The target is retrotransposon-derived protein PEG10 from Zancudomyces culisetae, possibly a single domain of it.

Target sequence: MGETEPKTPEIEKFSGAAEQFVPFMAQIRRQFWAKSDAFPTEKKKIAFISAHFSGHAATWFDDIIESEAQLPETAPKLLSSYEML

Starting binder: SELASRIGRRLRRLVKKYISSSEDDPELREEAIKAAERAIELLETDPEIGPFEKFMFVFTLKLLAIALENAGEKKEAIFIREKAERIKEELLQ

A model of the two together, with the target as the first chain:
């Protein structure tokens, strides 16, 4: 028998629909719980969350990233210090 | 809502333009501040705005506050930062 375990379901991408946000974040939080060693910093958590954005949500987040990148290097990095919900 | 989407798109565009300009442009600065005040009013009065949109508004407002402080507009920067932080704190409850 070749297949022994089903894969963990992939997290559905979040496109911005309000009713999808709570279930989306619940799936994200389960990954942080299950694989806490993989997410030692807020930056790694934010990178993981944003990798699951699509559509409108991805566009808004990308605009924020671009704007932060244009601030002086001495400016605080908001996205690396942001706490998860 | 369509209103929240329009306000958010305008805020993002003006903040992006202001931050990316090579010199502090007083007209862009004033337009960005007005867009931020409109967004804060929306966030304080519209209970239908979802948590994702609230987080994105808060991030965008804090970026503007950083840019305003760098331009010497400390009064406006403090105002916008304090409003954004209060909205974030309510969201996290």

Every structure and every shift in binding described here is a computed prediction, and none has been measured.

## Position 70

Changing the binder's asparagine 70 to phenylalanine, in helix 3, comes out ahead in the prediction. Asn70 only grazes the target's Pro72, whereas the ring rests against both Pro72 and Ala75. These loop residues are nonpolar, so a hydrophobic ring probably suits them better than an amide. Elsewhere, the binder's Lys62 meets the target's Leu78, and packing against the target's Tyr82 is lost. This mutant becomes the incumbent, the design that further changes build on.

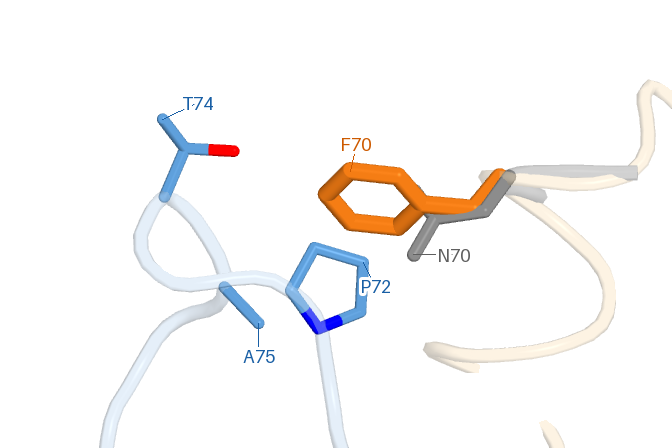
Asparagine 70 to phenylalanine, with the old side chain in gray, the new one in orange, and the target's Pro72, Thr74 and Ala75 in blue. Here and below, any dashes link polar atoms that lie close in one sampled model; the text counts only contacts that most of the models share.

## Position 62

Lysine 62 to isoleucine, also in helix 3, is expected to hurt. Either side chain lies against the target's Leu78, but the binder's Ile66 now loses that leucine, and its Phe59 loses the target's Met84. The branched residue may unsettle neighboring packing by more than a new hydrogen bond to the target's Trp60 repays. Lys62 stays.

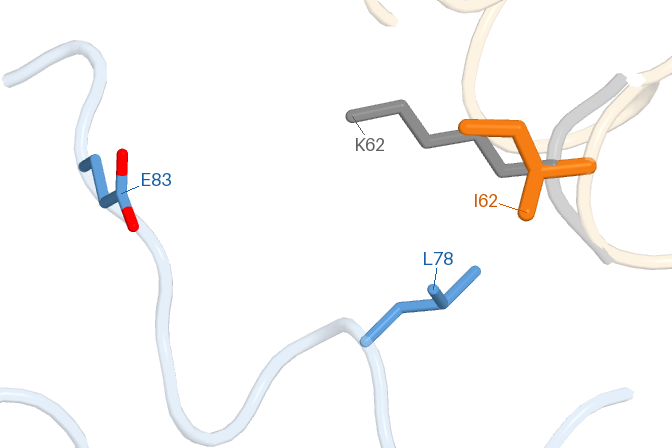
Lysine 62 to isoleucine, beside the target's Leu78 and Glu83.

## Positions 22, 58, 70 and 88

This mutant combines serine 22 to glutamate, valine 58 to isoleucine, phenylalanine 70 to asparagine and lysine 88 to glutamate. It falls behind in the prediction and is dropped. Positions 22 and 58 have no stable contact before or after. Asn70 gives up the ring's packing on the target loop, and Glu88 removes a salt bridge to the target's Glu83. The lost ring is a likely contributor, given the earlier result at position 70.

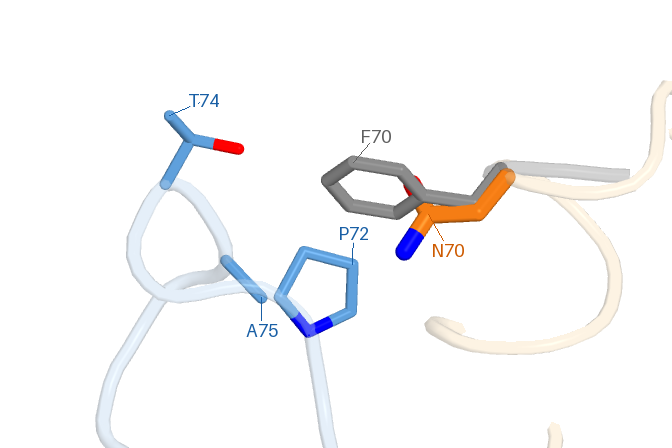
Phenylalanine 70 to asparagine, near the target's Pro72, Thr74 and Ala75.

## Isoleucine at 52

Phenylalanine 52 to isoleucine, in helix 3, lands far behind the incumbent in the prediction. Phe52 sits in a largely aromatic patch formed by the target's Phe14, Phe21, Phe53, Ala57 and Trp60. Isoleucine reaches only Phe14 and Phe21. It is just as hydrophobic, which suggests that the patch needs the breadth of a flat ring.

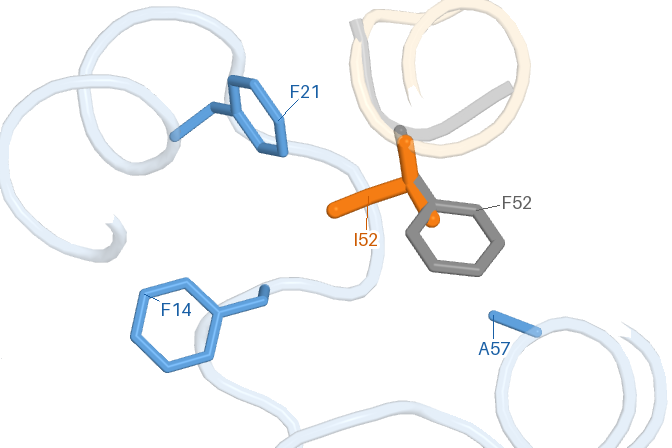
Phenylalanine 52 to isoleucine, with the old binder overlaid on the new pose beside the target's Phe14, Phe21 and Ala57.

## Positions 20, 52, 55 and 92

Serine 20 to leucine, phenylalanine 52 to histidine, phenylalanine 55 to tyrosine and leucine 92 to valine are together expected to hurt badly. The mutant cannot be placed reliably on the target, so its contacts are unknown. In the incumbent, Phe52 fills the aromatic patch and Phe55 leans on the target's Met84. More polar rings may suit those surfaces poorly, though no single change can be blamed.

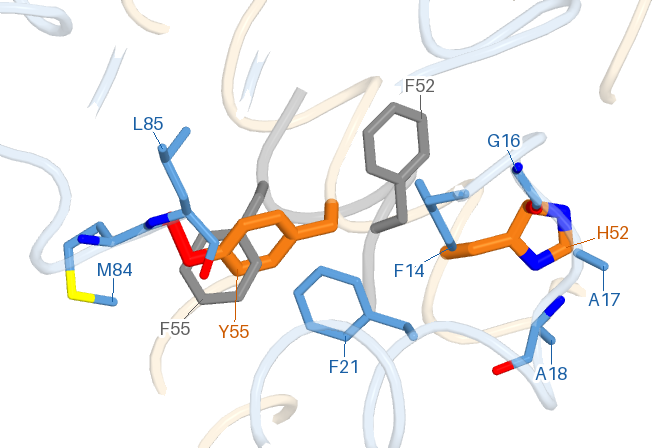
Phenylalanine 52 to histidine and phenylalanine 55 to tyrosine, with target residues including Phe14, Phe21, Met84 and Leu85.

## Positions 12, 16, 19 and 55

Next come arginine 12 to tyrosine, lysine 16 to arginine and isoleucine 19 to leucine in helix 1, plus phenylalanine 55 to tyrosine. The prediction puts this mutant far behind, with no trustworthy bound structure. The incumbent's Arg12 forms a salt bridge with the target's Asp63, its Lys16 pairs with Asp63 and Glu66, and its Ile19 touches Gln70 and Leu71. Removing a positive charge opposite this acidic stretch could matter, but so could the other changes.

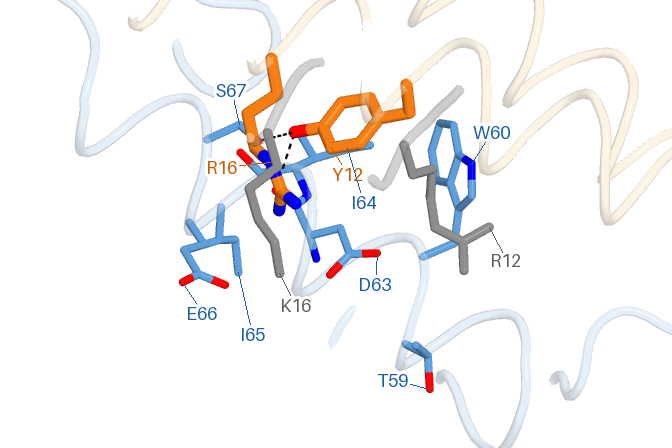
Arginine 12 to tyrosine and lysine 16 to arginine, with target residues including Trp60, Asp63 and Glu66.

## Methionine at 52

On its own, phenylalanine 52 to methionine is expected to hurt greatly, and the binder's placement becomes uncertain. Methionine is long and nonpolar, but its flexible chain probably cannot replace a rigid ring among the target's aromatic side chains. Phe52 stays.

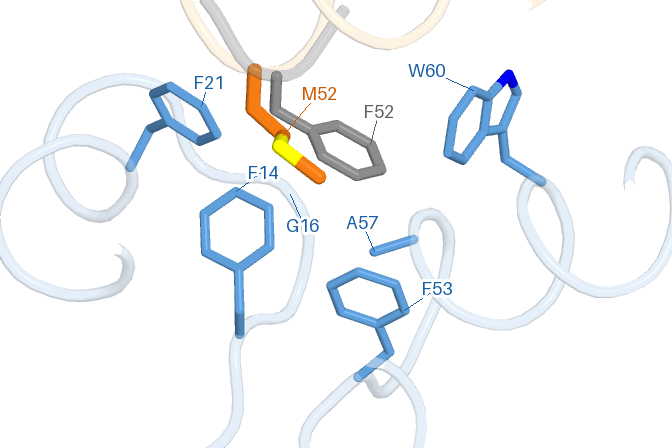
Phenylalanine 52 to methionine, among the target's Phe14, Gly16, Phe21, Phe53, Ala57 and Trp60.

## Position 88

With lysine 88 to arginine, in helix 4, the design moves ahead in the prediction. Lys88 forms a salt bridge with the target's Glu83, while Arg88 keeps the charge but has no lasting contact in this model. The contacts do not explain the gain. The new incumbent carries Phe70 and Arg88.

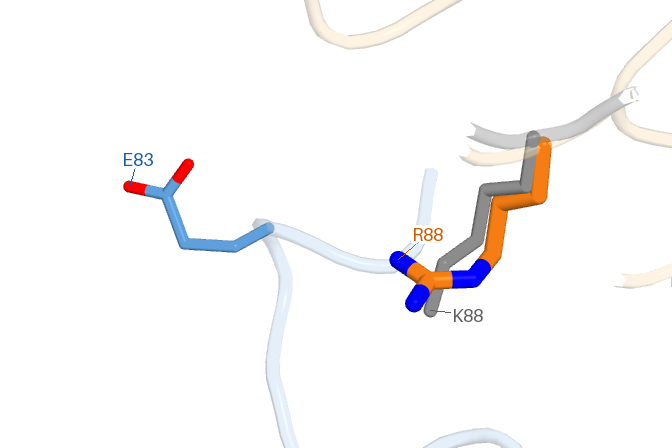
Lysine 88 to arginine, beside the target's Glu83.

## Positions 12, 19, 63 and 70

A mutant with arginine 12 to tyrosine, isoleucine 19 to valine, leucine 63 to alanine and phenylalanine 70 to tryptophan comes out far behind in the prediction. No dependable complex emerges. The incumbent's Leu63, in helix 3, nestles against the target's Ile64, Glu68 and Leu78, and alanine could leave a gap there. That possibility cannot be separated from the lost charge at 12 or the altered sizes at 19 and 70.

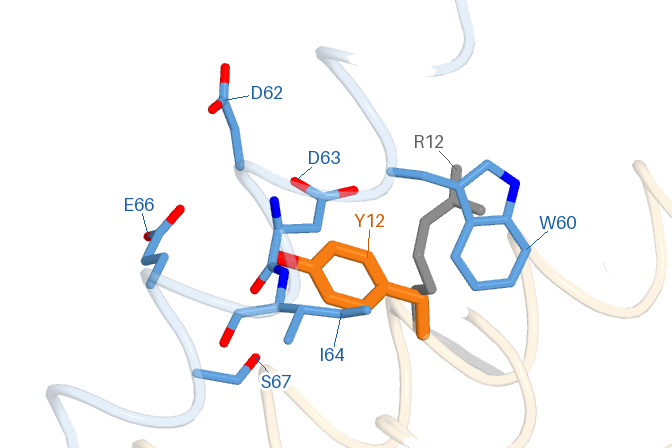
Arginine 12 to tyrosine, with the mutant overlaid on the earlier pose near target residues including Trp60, Asp63 and Glu66.

## Position 56

Methionine 56 to leucine, in helix 3, is expected to hurt a great deal. Met56 touches the target's Trp60, Phe61 and Ile64, and leucine keeps the aromatic partners but misses Ile64. Other contacts shift too, with the binder's Phe55 leaving the target's Leu85. Leucine's forked shape may fit less easily here than an unbranched chain, so the incumbent stands.

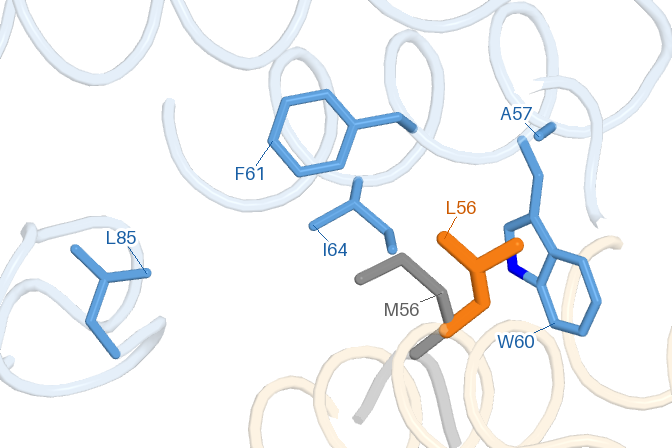
Methionine 56 to leucine, with the target's Ala57, Trp60, Phe61, Ile64 and Leu85.

## Position 78

Changing the binder's isoleucine 78 to alanine leaves the prediction about level. Neither side chain at this helix 4 position has a persistent contact with the target, which fits the lack of effect. The change is not kept.

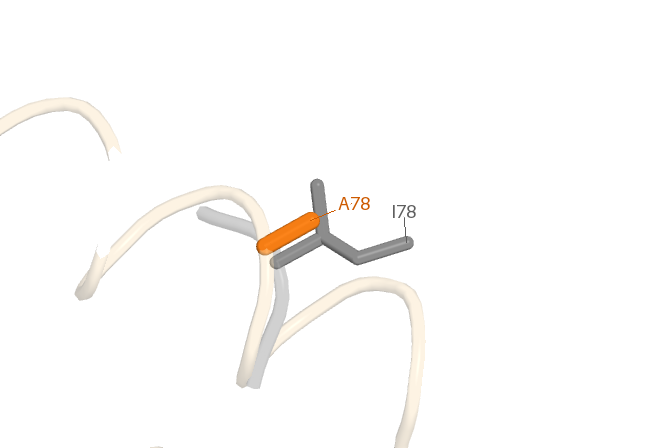
Isoleucine 78 to alanine, with no target residue near enough to draw.

## Position 55

Phenylalanine 55 to valine, in helix 3, drops the design far behind in the prediction. Both residues touch the target's Met84 and Leu85, and the binder's Thr60 even gains a hydrogen bond to the target's Trp60. The contacts therefore leave the loss unexplained, although valine may simply fill too little space.

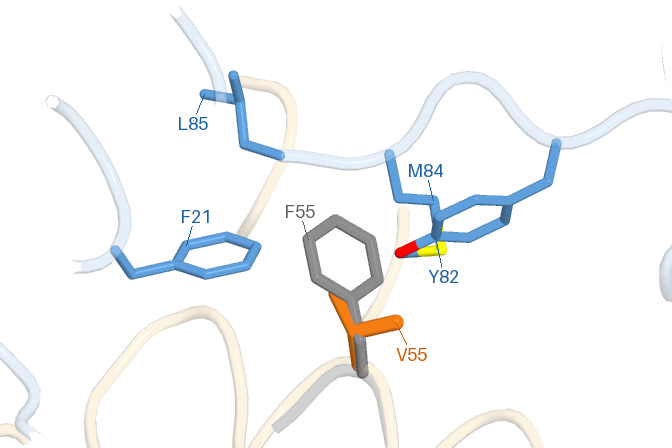
Phenylalanine 55 to valine, near the target's Phe21, Tyr82, Met84 and Leu85.

## Asparagine at 52

The prediction for phenylalanine 52 to asparagine is far behind the incumbent's, and the binder finds no convincing position. A small polar amide is presumably a poor partner for the target's Phe14, Phe21, Phe53 and Ala57, whose side chains cannot satisfy its hydrogen bonding.

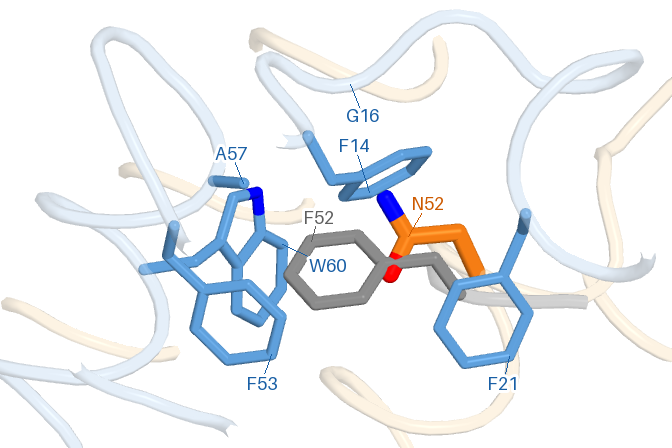
Phenylalanine 52 to asparagine, with the mutant overlaid on the earlier pose among target residues including Phe14, Phe21, Phe53 and Ala57.

## Positions 19, 51, 66 and 70

Together, isoleucine 19 to tyrosine, proline 51 to glutamine, isoleucine 66 to valine and phenylalanine 70 to tryptophan are expected to hurt severely. The modelled complex is too uncertain to read. In the incumbent, Pro51 rests on the target's Phe21, while Ile19, Ile66 and Phe70 all meet the target loop running from Leu71 through Leu78. Resizing them all at once may spoil that fit, but their individual effects are unknown.

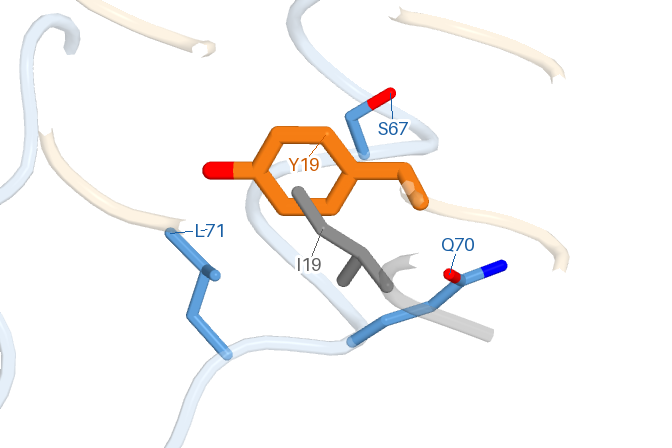
Isoleucine 19 to tyrosine, beside the target's Ser67, Gln70 and Leu71.

## Position 12

Made alone, arginine 12 to tyrosine comes out far behind in the prediction, with no reliable placement on the target. Arg12 lies against the target's Trp60 and pairs with Asp63, a salt bridge that tyrosine cannot make. Either the lost charge or the bulky ring could be responsible. This change may also have been enough to sink the earlier combinations containing it.

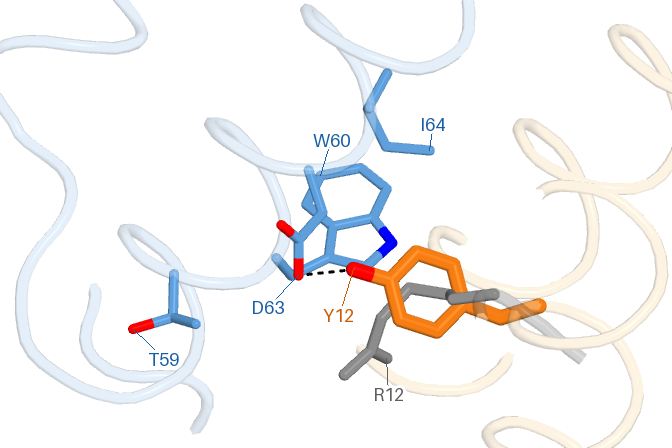
Arginine 12 to tyrosine, near the target's Thr59, Trp60, Asp63 and Ile64.

## Positions 20, 55, 56 and 85

Serine 20 to alanine, phenylalanine 55 to isoleucine, methionine 56 to glutamine and glutamate 85 to aspartate together come out ahead in the prediction, and all are kept. The binder's position 20 still only brushes the target's Gln70, and its position 85 still has no stable partner. Ile55 gives up the target's Met84 but keeps Leu85 and reaches Phe21 and Trp60. Gln56, unbranched like methionine, retains only Trp60.

Helix 1 contacts change too: Lys16 adds packing against the target's Asp63 and Ile19 reaches its Ser67, while Arg12 loses its contacts, salt bridge included. So neither that bridge nor the contact between position 56 and the target's Ile64 appears essential in this setting. The new packing of Ile55 may contribute to the gain, but no mutant isolates it.

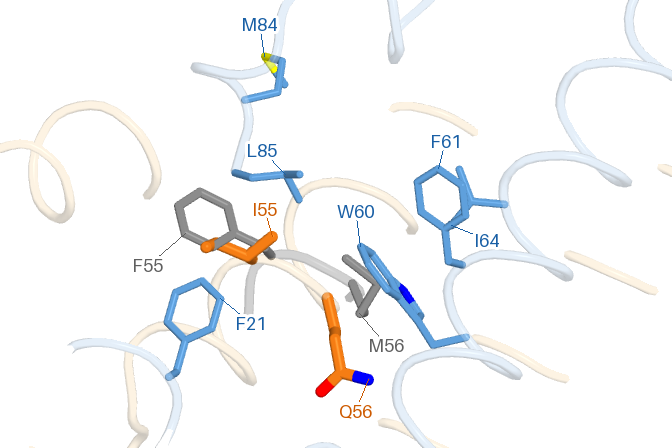
Phenylalanine 55 to isoleucine and methionine 56 to glutamine, with the target's Phe21, Trp60, Phe61, Ile64, Met84 and Leu85.

## The resulting design

That mutant is the best design overall, far ahead of the start in the prediction and with a confidently modelled interface. It differs from the starting binder by Ala20, Ile55, Gln56, Phe70, Asp85 and Arg88.

Final binder: SELASRIGRRLRRLVKKYIASSEDDPELREEAIKAAERAIELLETDPEIGPFEKIQFVFTLKLLAIALEFAGEKKEAIFIREKADRIREELLQ

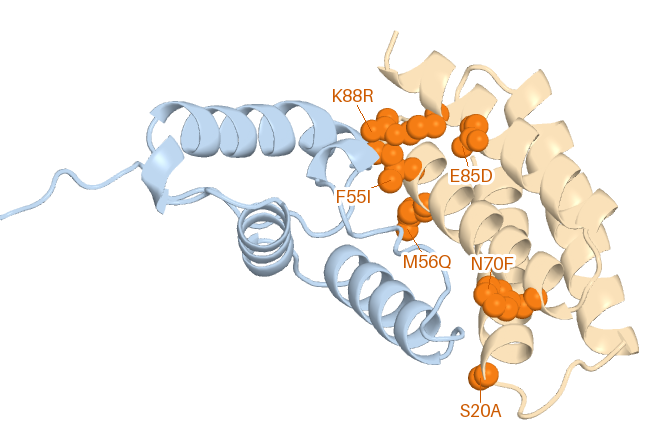
The final complex, with the target in pale blue, the binder in pale orange, and side chains that differ from the start as orange spheres.

## What this target wants

The predictions favor a mostly hydrophobic face on binder helix 3. The clearest preference is for phenylalanine at 52, against the target's aromatic patch around Phe14, Phe21 and Trp60. Pro51 and a sizeable nonpolar residue at 55 flank it. Further along, the binder's Phe59, Lys62, Leu63 and Ile66 gather around the target's Leu78, and phenylalanine is favored over asparagine at 70 for covering the target's Pro72 and Ala75.

Around that face, the favored design sets positive side chains near the target's acidic ones. Lys16 pairs with the target's Asp63, with the binder's Ile19 packing nearby. Arginine is preferred to lysine at 88, and in the final model it hydrogen bonds to the backbone of the target's Glu83 and Met84.

The predictions argue against isoleucine, methionine or asparagine at 52, tyrosine at 12, valine at 55, leucine at 56 and isoleucine at 62. Unbranched chains seem to suit 56 and 62, although Gln56, like Ile55, is supported only in combination. Several of the most costly changes swap one nonpolar residue for another, so a side chain's shape appears to matter here as well as its hydrophobicity.